# Side-chain changes in a minibinder against a Halobacillus guanylyltransferase

The target is adenosylcobinamide-phosphate guanylyltransferase from Halobacillus, an enzyme of cobalamin biosynthesis.

Target sequence: MEFVTGGAYNGKGKWVEEEWIDRHQEYTWINVKTQEAVLPDTNQLVLENIEFISKETEEGWAWLEPFITWENQHPQRRLLLIGTDMTKGMVPLEKSDRIWRDRTGFLYQMVMEEAEHAYVVWFGIAEQLK

Starting binder sequence: MTEAELRAMFRNQLRENGIDLSDGEFDYVWKAFKKTLGDFDSLEEAAKVQKEEMKDTERVKKIGETAQKQFAEENQ

Predicted complex (target, then binder):
Amino acid sequence: MEFVTGGAYNGKGKWVEEEWIDRHQEYTWINVKTQEAVLPDTNQLVLENIEFISKETEEGWAWLEPFITWENQHPQRRLLLIGTDMTKGMVPLEKSDRIWRDRTGFLYQMVMEEAEHAYVVWFGIAEQLK
Amino acid sequence: MTEAELRAMFRNQLRENGIDLSDGEFDYVWKAFKKTLGDFDSLEEAAKVQKEEMKDTERVKKIGETAQKQFAEENQ
């Protein structure tokens, strides 16, 4: 699995679409904020806005496990996770937003440990972290 | 504000952070940033995010180095 992070509006999605996706093959792009995530019938899966998993549950890694298993079942399957870095700027005033930020931090630690490759995107430029 | 004004601001902020890119290197970075402009409600909003992101001096330095490397690779 691969992970792309960075601040809001830094072009994470655009970079993934243009630089990570193999344009010669079908792909599935799911915005977790607005769509139900399901296992795809394509070999490339992008899950965007994974910080919104942490908004709904403390068990964000358990939520991801079916997709991790799906990727591991075939060597041609590629999973990419996109998550917005929530640690920049001011500490949120609302308690629920602070809880969400903290949950997302724990989720991203697990994701970073599991990721084969990880990137931060800043002004449309990706830096490889691992 | 205009796209040209935002471009000039972006280059000046990189210089203020000690990142003095050649014209070709900067055009590479600008081309990447320009692709993100459609995500903002206005160029003024993009300029605000740009200013805030420039406060992370270690990331600015890393992006400058990455841009120089990627530009060099594409022109070999």

The site on the target has two main parts. One is a loop running from Ala8 to Gly11, followed by a helix bearing Lys14 and Glu18. The other is a pair of strands carrying Trp122 and Ile125, joined by a turn at Phe123 and Gly124. Target Lys88 lies on a separate loop nearby.

The binder has 76 residues and four helices. All structures and binding changes here come from a computational model that evaluates predicted interfaces, not from measurement. Each variant is made from the baseline, the best design so far, and compared with it.

## Val60→Tyr

Predicted affinity decreases sharply. Val60, on binder helix 4, only grazes target Trp122, and with tyrosine the model cannot place the binder reliably. The ring may be too large for the space, since a light contact need not mean there is room to grow.

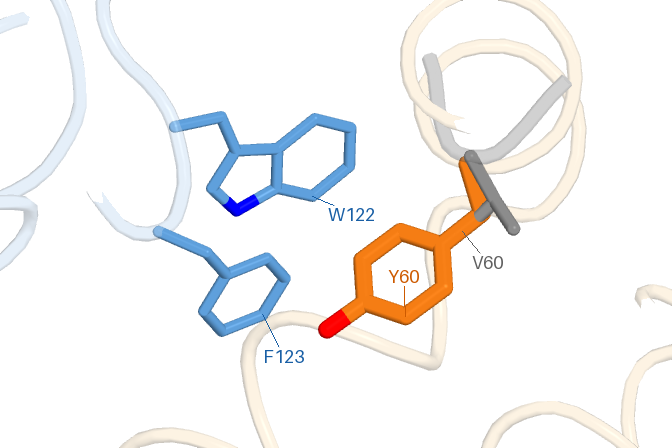
Val60→Tyr beside target Trp122 and Phe123, with the old side chain gray, the new one orange and target residues blue. These views use one predicted model apiece and draw its polar contacts as dashes; the text counts only contacts that most of the models share.

## Glu53→Gln

This variant ties with the baseline in silico and is not kept. Glu53, on binder helix 3, hydrogen-bonds to target Asn10 and forms a salt bridge with target Lys88. Glutamine gives up both, bonding instead to the backbone of target Ala8 and resting against Trp122 and Phe123. The gains and losses plausibly cancel.

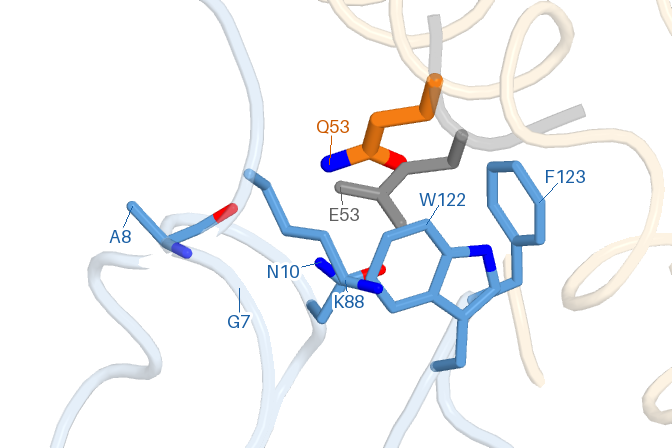
Glu53→Gln among target Gly7, Ala8, Asn10, Lys88, Trp122 and Phe123.

## Ala32→Asn

Predicted affinity is essentially unchanged, so alanine stays. Both side chains, on binder helix 2, lie against target Gly124 and Ile125. The amide appears to fit but finds no hydrogen-bond partner on the target.

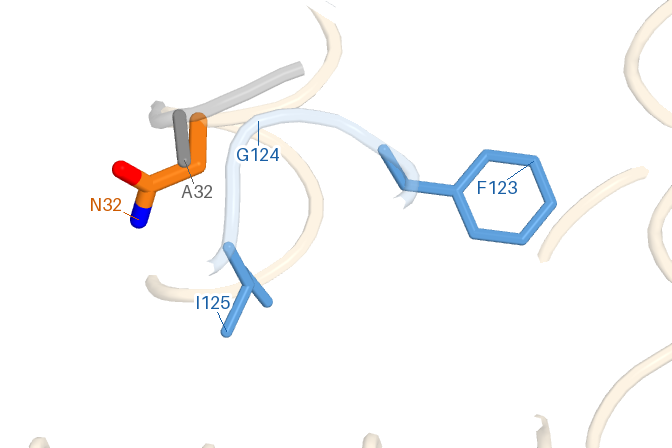
Ala32→Asn next to target Phe123, Gly124 and Ile125.

## Glu53→Ile + Arg59→Phe

The pair is computed to be strongly unfavorable. In the baseline, binder Glu53 makes its polar contacts, while Arg59 on helix 4 leans on target Trp122, close to the like charge of target Lys88. With both made hydrophobic, no dependable binding arrangement emerges. Lost polar interactions may outweigh any relief from repulsion, but the two effects cannot be separated.

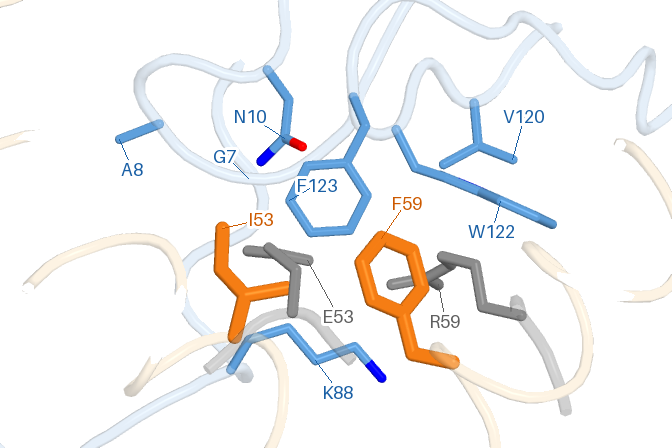
Glu53→Ile + Arg59→Phe with target Gly7, Ala8, Asn10, Lys88, Val120, Trp122 and Phe123.

## Thr66→Trp + Gln70→Glu

Together these helix 4 changes are computed to be neutral, and neither is retained. Tryptophan contacts target Ile125 as threonine does, reaching no new partner despite its size. Binder Gln70 only brushes target Ile125 and Ala126, so probably little is lost when glutamate makes no lasting contact.

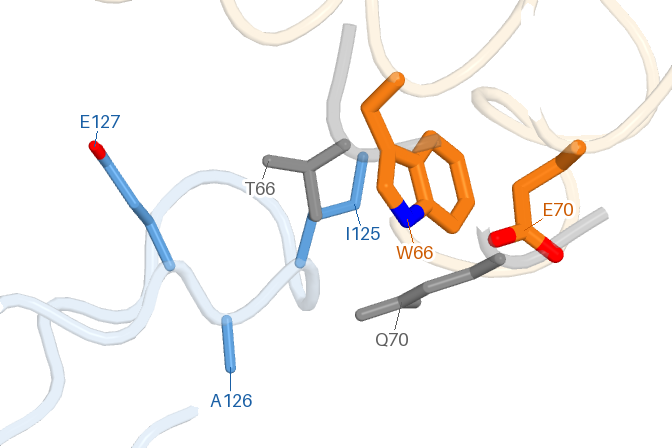
Thr66→Trp + Gln70→Glu alongside target Ile125, Ala126 and Glu127.

## Gln70→Leu

Predicted affinity holds about level, and the baseline stands. Leucine, like glutamine, only skims target Ile125 and Ala126. A hydrophobic side chain helps mainly when it becomes buried, which seems not to happen at this edge.

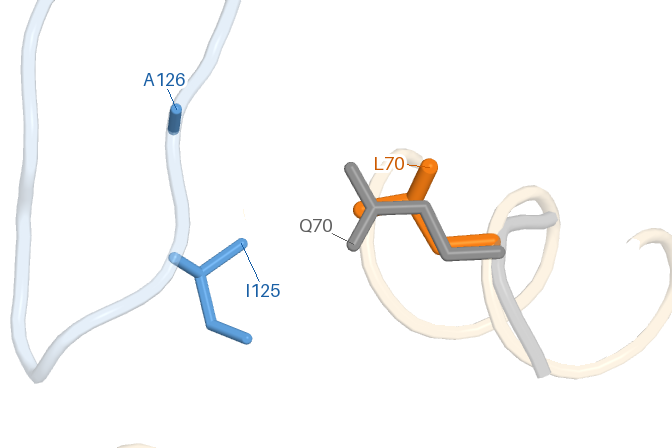
Gln70→Leu near target Ile125 and Ala126.

## Met54→Val

The variant underperforms in silico. Met54, on binder helix 3, rests on target Phe123, whereas valine leaves the binder's placement uncertain. A short, branched side chain probably cannot match methionine's reach, and it is also less suited to a helix.

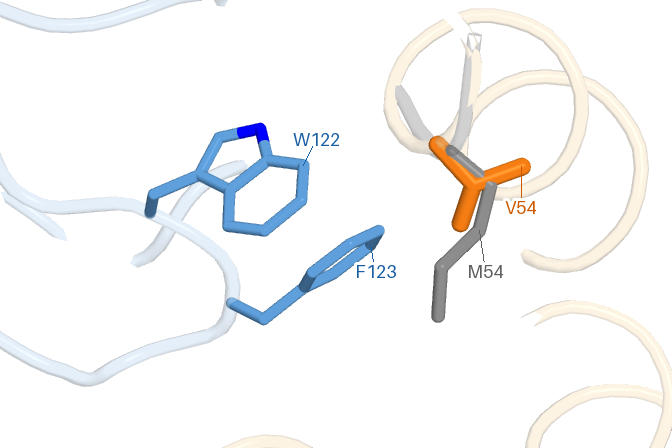
Met54→Val beside target Trp122 and Phe123.

## Asp39→Trp

This change is computed to be unfavorable. Asp39, at the end of binder helix 2, has only a glancing contact with target Tyr9. Tryptophan yields no trustworthy complex, perhaps because its bulky ring fits poorly beside the target loop.

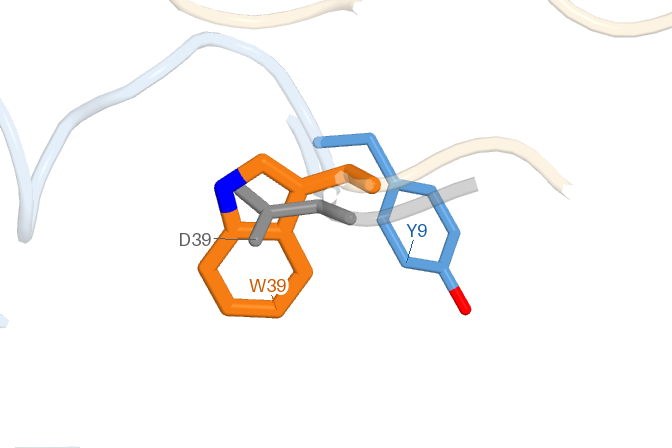
Asp39→Trp next to target Tyr9.

## Phe33→Lys + Asp39→Glu

Predicted affinity increases greatly, and this variant becomes the baseline. On binder helix 2, Lys33 keeps phenylalanine's packing against target Phe123, along with the hydrogen bond between their backbones. Glu39, one carbon longer than aspartate, settles against target Tyr9 and hydrogen-bonds to the backbone of target Gly11.

Elsewhere, binder Thr36 gains contact with target Asn10, while binder Gln50 and Glu53 stop packing against target Phe123 and Asn10, respectively. The new hydrogen bond is an attractive explanation, but neither change is tested alone.

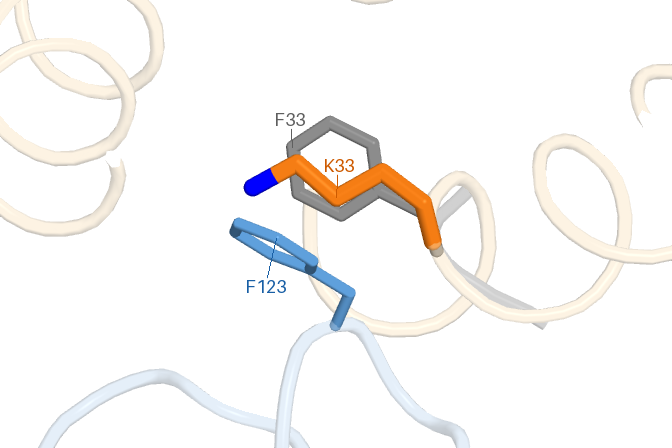
Phe33→Lys beside target Phe123.

## Thr36→Asp + Glu53→Phe

In silico, this pair underperforms by a wide margin. Binder Thr36 and Glu53 both engage target Asn10 in the baseline, one by packing and the other by a hydrogen bond. The variant has no reliable docked position. A charge at 36 and a bulky nonpolar ring at 53 could each disturb this region.

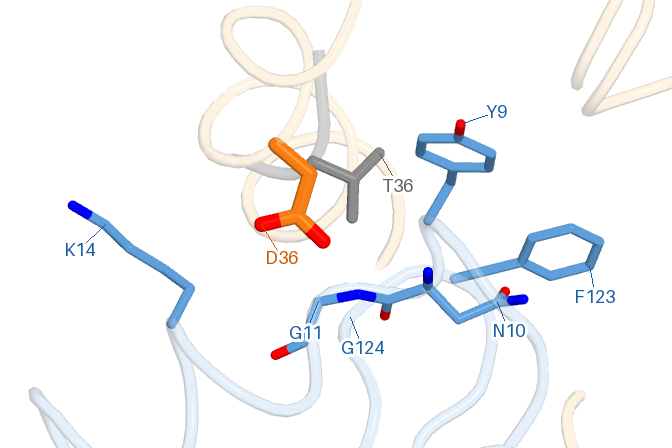
Thr36→Asp, with the variant overlaid on the earlier design's pose, among target Tyr9, Asn10, Gly11, Lys14, Phe123 and Gly124.

## Leu14→Ser + Arg59→Met

Predicted affinity decreases. In this baseline, binder Arg59 forms a salt bridge with target Asp85 and lies against Val120 and Trp122. Methionine keeps only Trp122, which binder Asp56 now also touches. On binder helix 1, serine loses Leu14's faint contact with target Phe123. The missing salt bridge may matter, though removing leucine could also loosen the binder's core.

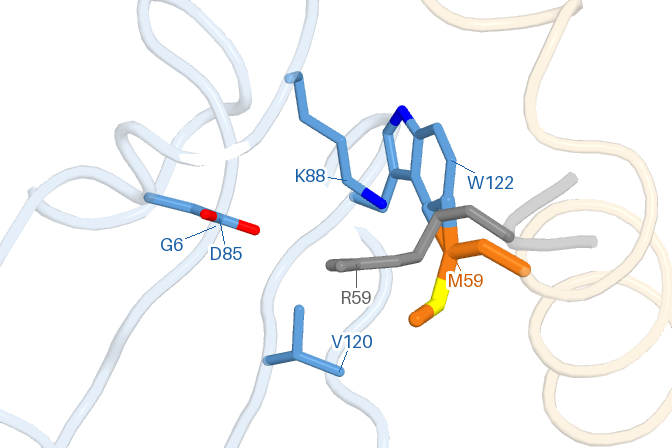
Arg59→Met among target Gly6, Asp85, Lys88, Val120 and Trp122.

## Arg59→Val

Valine is computed to be highly unfavorable. It still touches target Trp122 but loses Val120 and the Asp85 salt bridge. Binder Tyr28 also leaves target Ile125, while binder Thr66 gains a hydrogen bond to target Glu127. This single change suggests that arginine's length and charge are useful despite the nearby target Lys88.

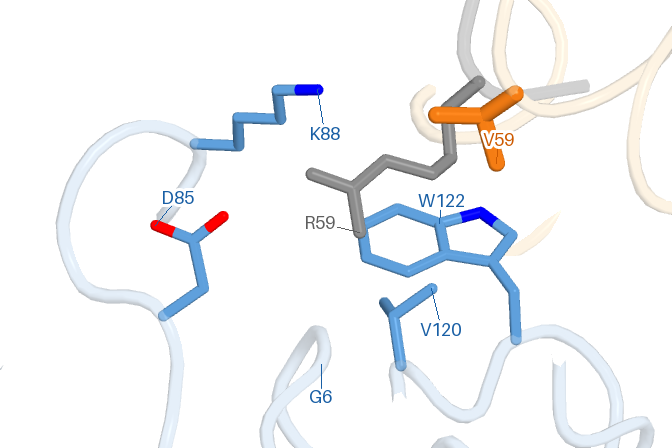
Arg59→Val with target Gly6, Asp85, Lys88, Val120 and Trp122.

## Phe40→Leu

The variant outperforms the baseline in silico and replaces it. From the loop after binder helix 2, leucine contacts target Tyr9 just as phenylalanine does, and binder Glu53 regains its packing against target Asn10. The smaller side chain may let the surfaces settle together, although the contacts offer only a partial explanation.

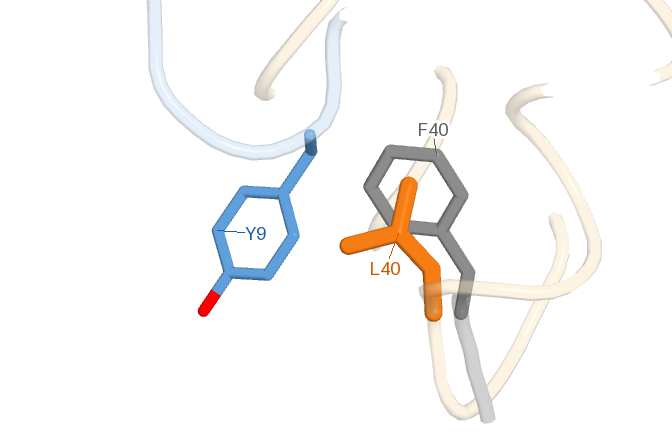
Phe40→Leu beside target Tyr9.

## Lys35→Ser + Glu39→Asp

A large decrease in predicted affinity follows. Binder Ser35 still touches target Lys14 but lacks lysine's salt bridge with target Glu18. Binder Asp39 keeps target Tyr9 but loses the hydrogen bond to Gly11, and binder Val49 comes away from Tyr9. Shortening both side chains removes two polar links from helix 2, and either could account for much of the cost.

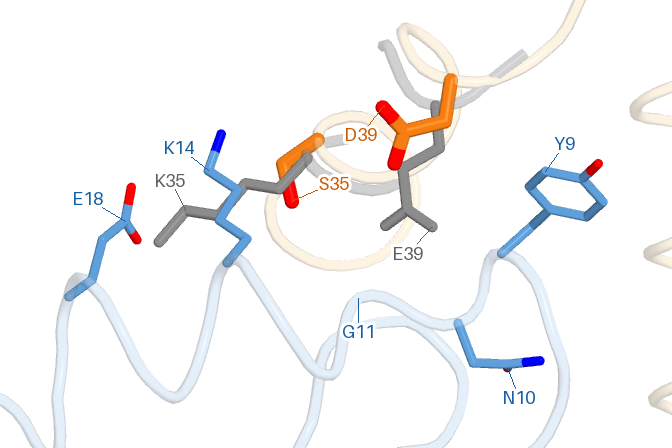
Lys35→Ser + Glu39→Asp with target Tyr9, Asn10, Gly11, Lys14 and Glu18.

## Glu53→Lys

Reversing this charge is computed to be very unfavorable. Lysine trades the hydrogen bond to target Asn10 for one to the Ala8 backbone and adds contact with Tyr9. Around target Phe123, binder Thr36 and Gln50 gain contact while Met54 and Val60 lose it. That loss of hydrophobic packing, or a positive charge in the vicinity of target Lys88, may outweigh the additions.

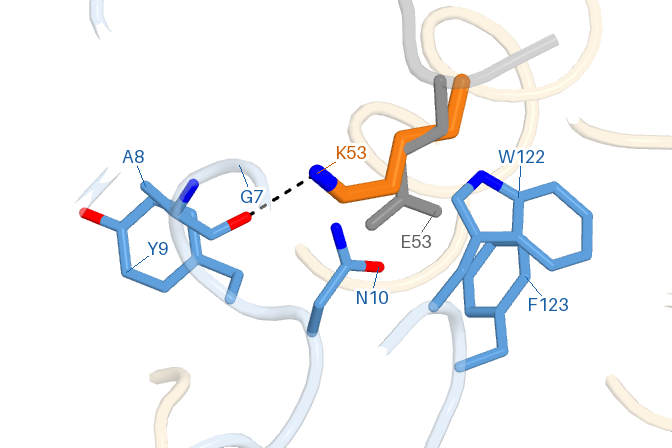
Glu53→Lys among target Gly7, Ala8, Tyr9, Asn10, Trp122 and Phe123.

## Lys33→Phe + Thr66→Val

This variant underperforms heavily in silico. Binder Phe33 preserves the contacts with target Phe123, while Val66 keeps target Ile125 but loses Glu127. Packing shifts elsewhere, and two hydrogen bonds to the target backbone disappear: binder Glu39 to Gly11, and binder Gln70 to Ala126. Glutamate at 39 therefore does not guarantee its bond, though which change disrupts it is unresolved.

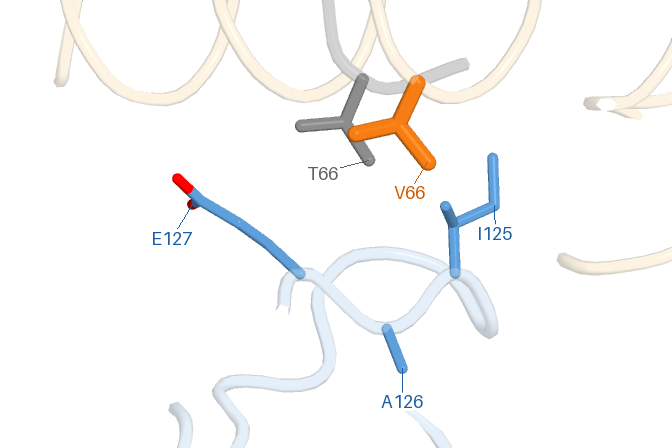
Thr66→Val alongside target Ile125, Ala126 and Glu127.

## Glu53→Gln, with Lys33, Glu39 and Leu40 present

Predicted affinity increases, and the change joins the baseline. Binder Gln53 keeps the hydrogen bond to target Asn10 and adds others to the backbones of target Ala8 and Tyr9, while its own backbone bonds to target Trp122. Unlike a carboxylate, an amide can donate hydrogen bonds as well as accept them.

The same change is neutral in the starting design, where it costs both the Asn10 bond and a salt bridge with target Lys88. Here that bridge is already absent, so glutamine plausibly has less to lose.

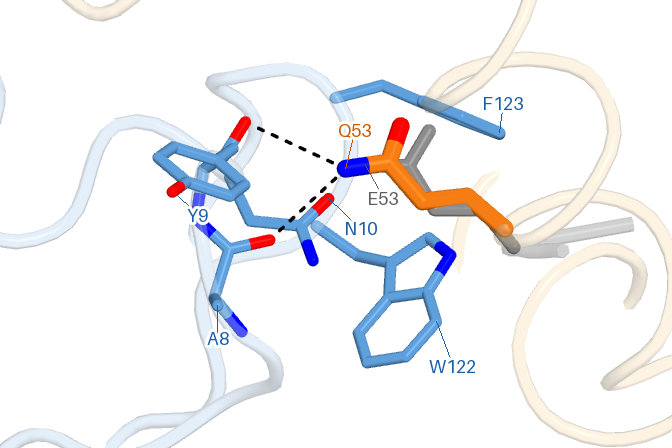
Glu53→Gln among target Ala8, Tyr9, Asn10, Trp122 and Phe123.

## Glu39→Phe

With phenylalanine, predicted affinity decreases steeply, so glutamate stays. Binder Glu39 lies against target Tyr9 and bonds to the Gly11 backbone, whereas the variant cannot be positioned with confidence. The ring cannot form that bond and, like tryptophan earlier, may be too bulky.

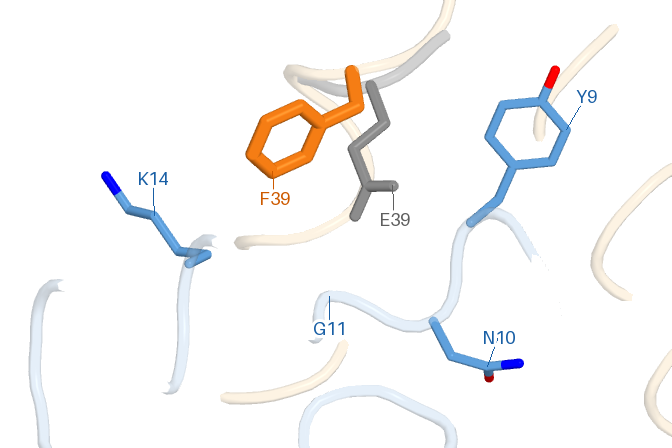
Glu39→Phe, with the variant overlaid on the earlier design's pose, near target Tyr9, Asn10, Gly11 and Lys14.

## Phe33→Lys + Asp39→Glu + Phe40→Leu + Glu53→Gln

The best design overall carries these four changes. It far outperforms the start in silico, and its interface is predicted with confidence.

Final binder sequence: MTEAELRAMFRNQLRENGIDLSDGEFDYVWKAKKKTLGELDSLEEAAKVQKEQMKDTERVKKIGETAQKQFAEENQ

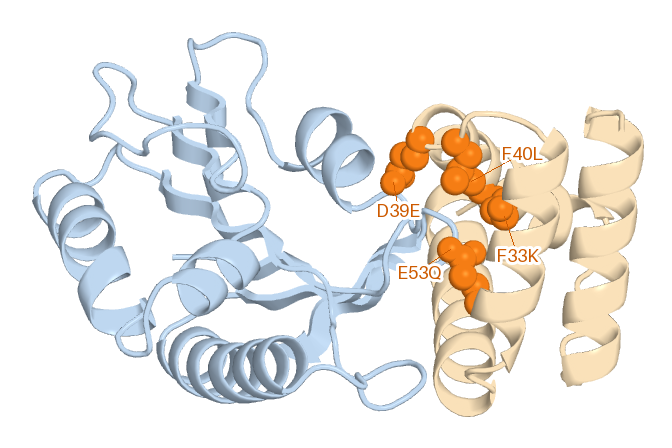
The whole final complex, with the target pale blue, the binder pale orange and side chains that differ from the start as orange spheres.

## What this target wants from a binder

At the target's Ala8 to Gly11 loop, the predictions favor polar side chains that reach the backbone: glutamine at binder position 53 and glutamate at 39, the latter in combination with Lys33. Against target Tyr9, leucine is preferred to phenylalanine at 40. Binder Lys35 supplies a salt bridge to target Glu18.

Along the target strands, the favored interface is largely hydrophobic. Binder Phe10, Met54 and Val60 gather around target Phe123, which also pairs backbones with binder Lys33. Binder Tyr28, Ala32, Ile63 and Thr66 cover target Ile125. Position 59 favors arginine, which spans target Val120 and Trp122 and finds an acidic partner, target Glu127 in the final model.

The predictions argue against aromatic rings at binder positions 39 and 60, valine at 54 or 59, and lysine at 53. Hydrophobic residues at 53 and shorter side chains at 35 and 39 also look risky, though that evidence comes from paired changes. The neutral variants at 32, 66 and 70 suggest that extra bulk or hydrophobicity adds little predicted affinity unless it finds a new partner on the target.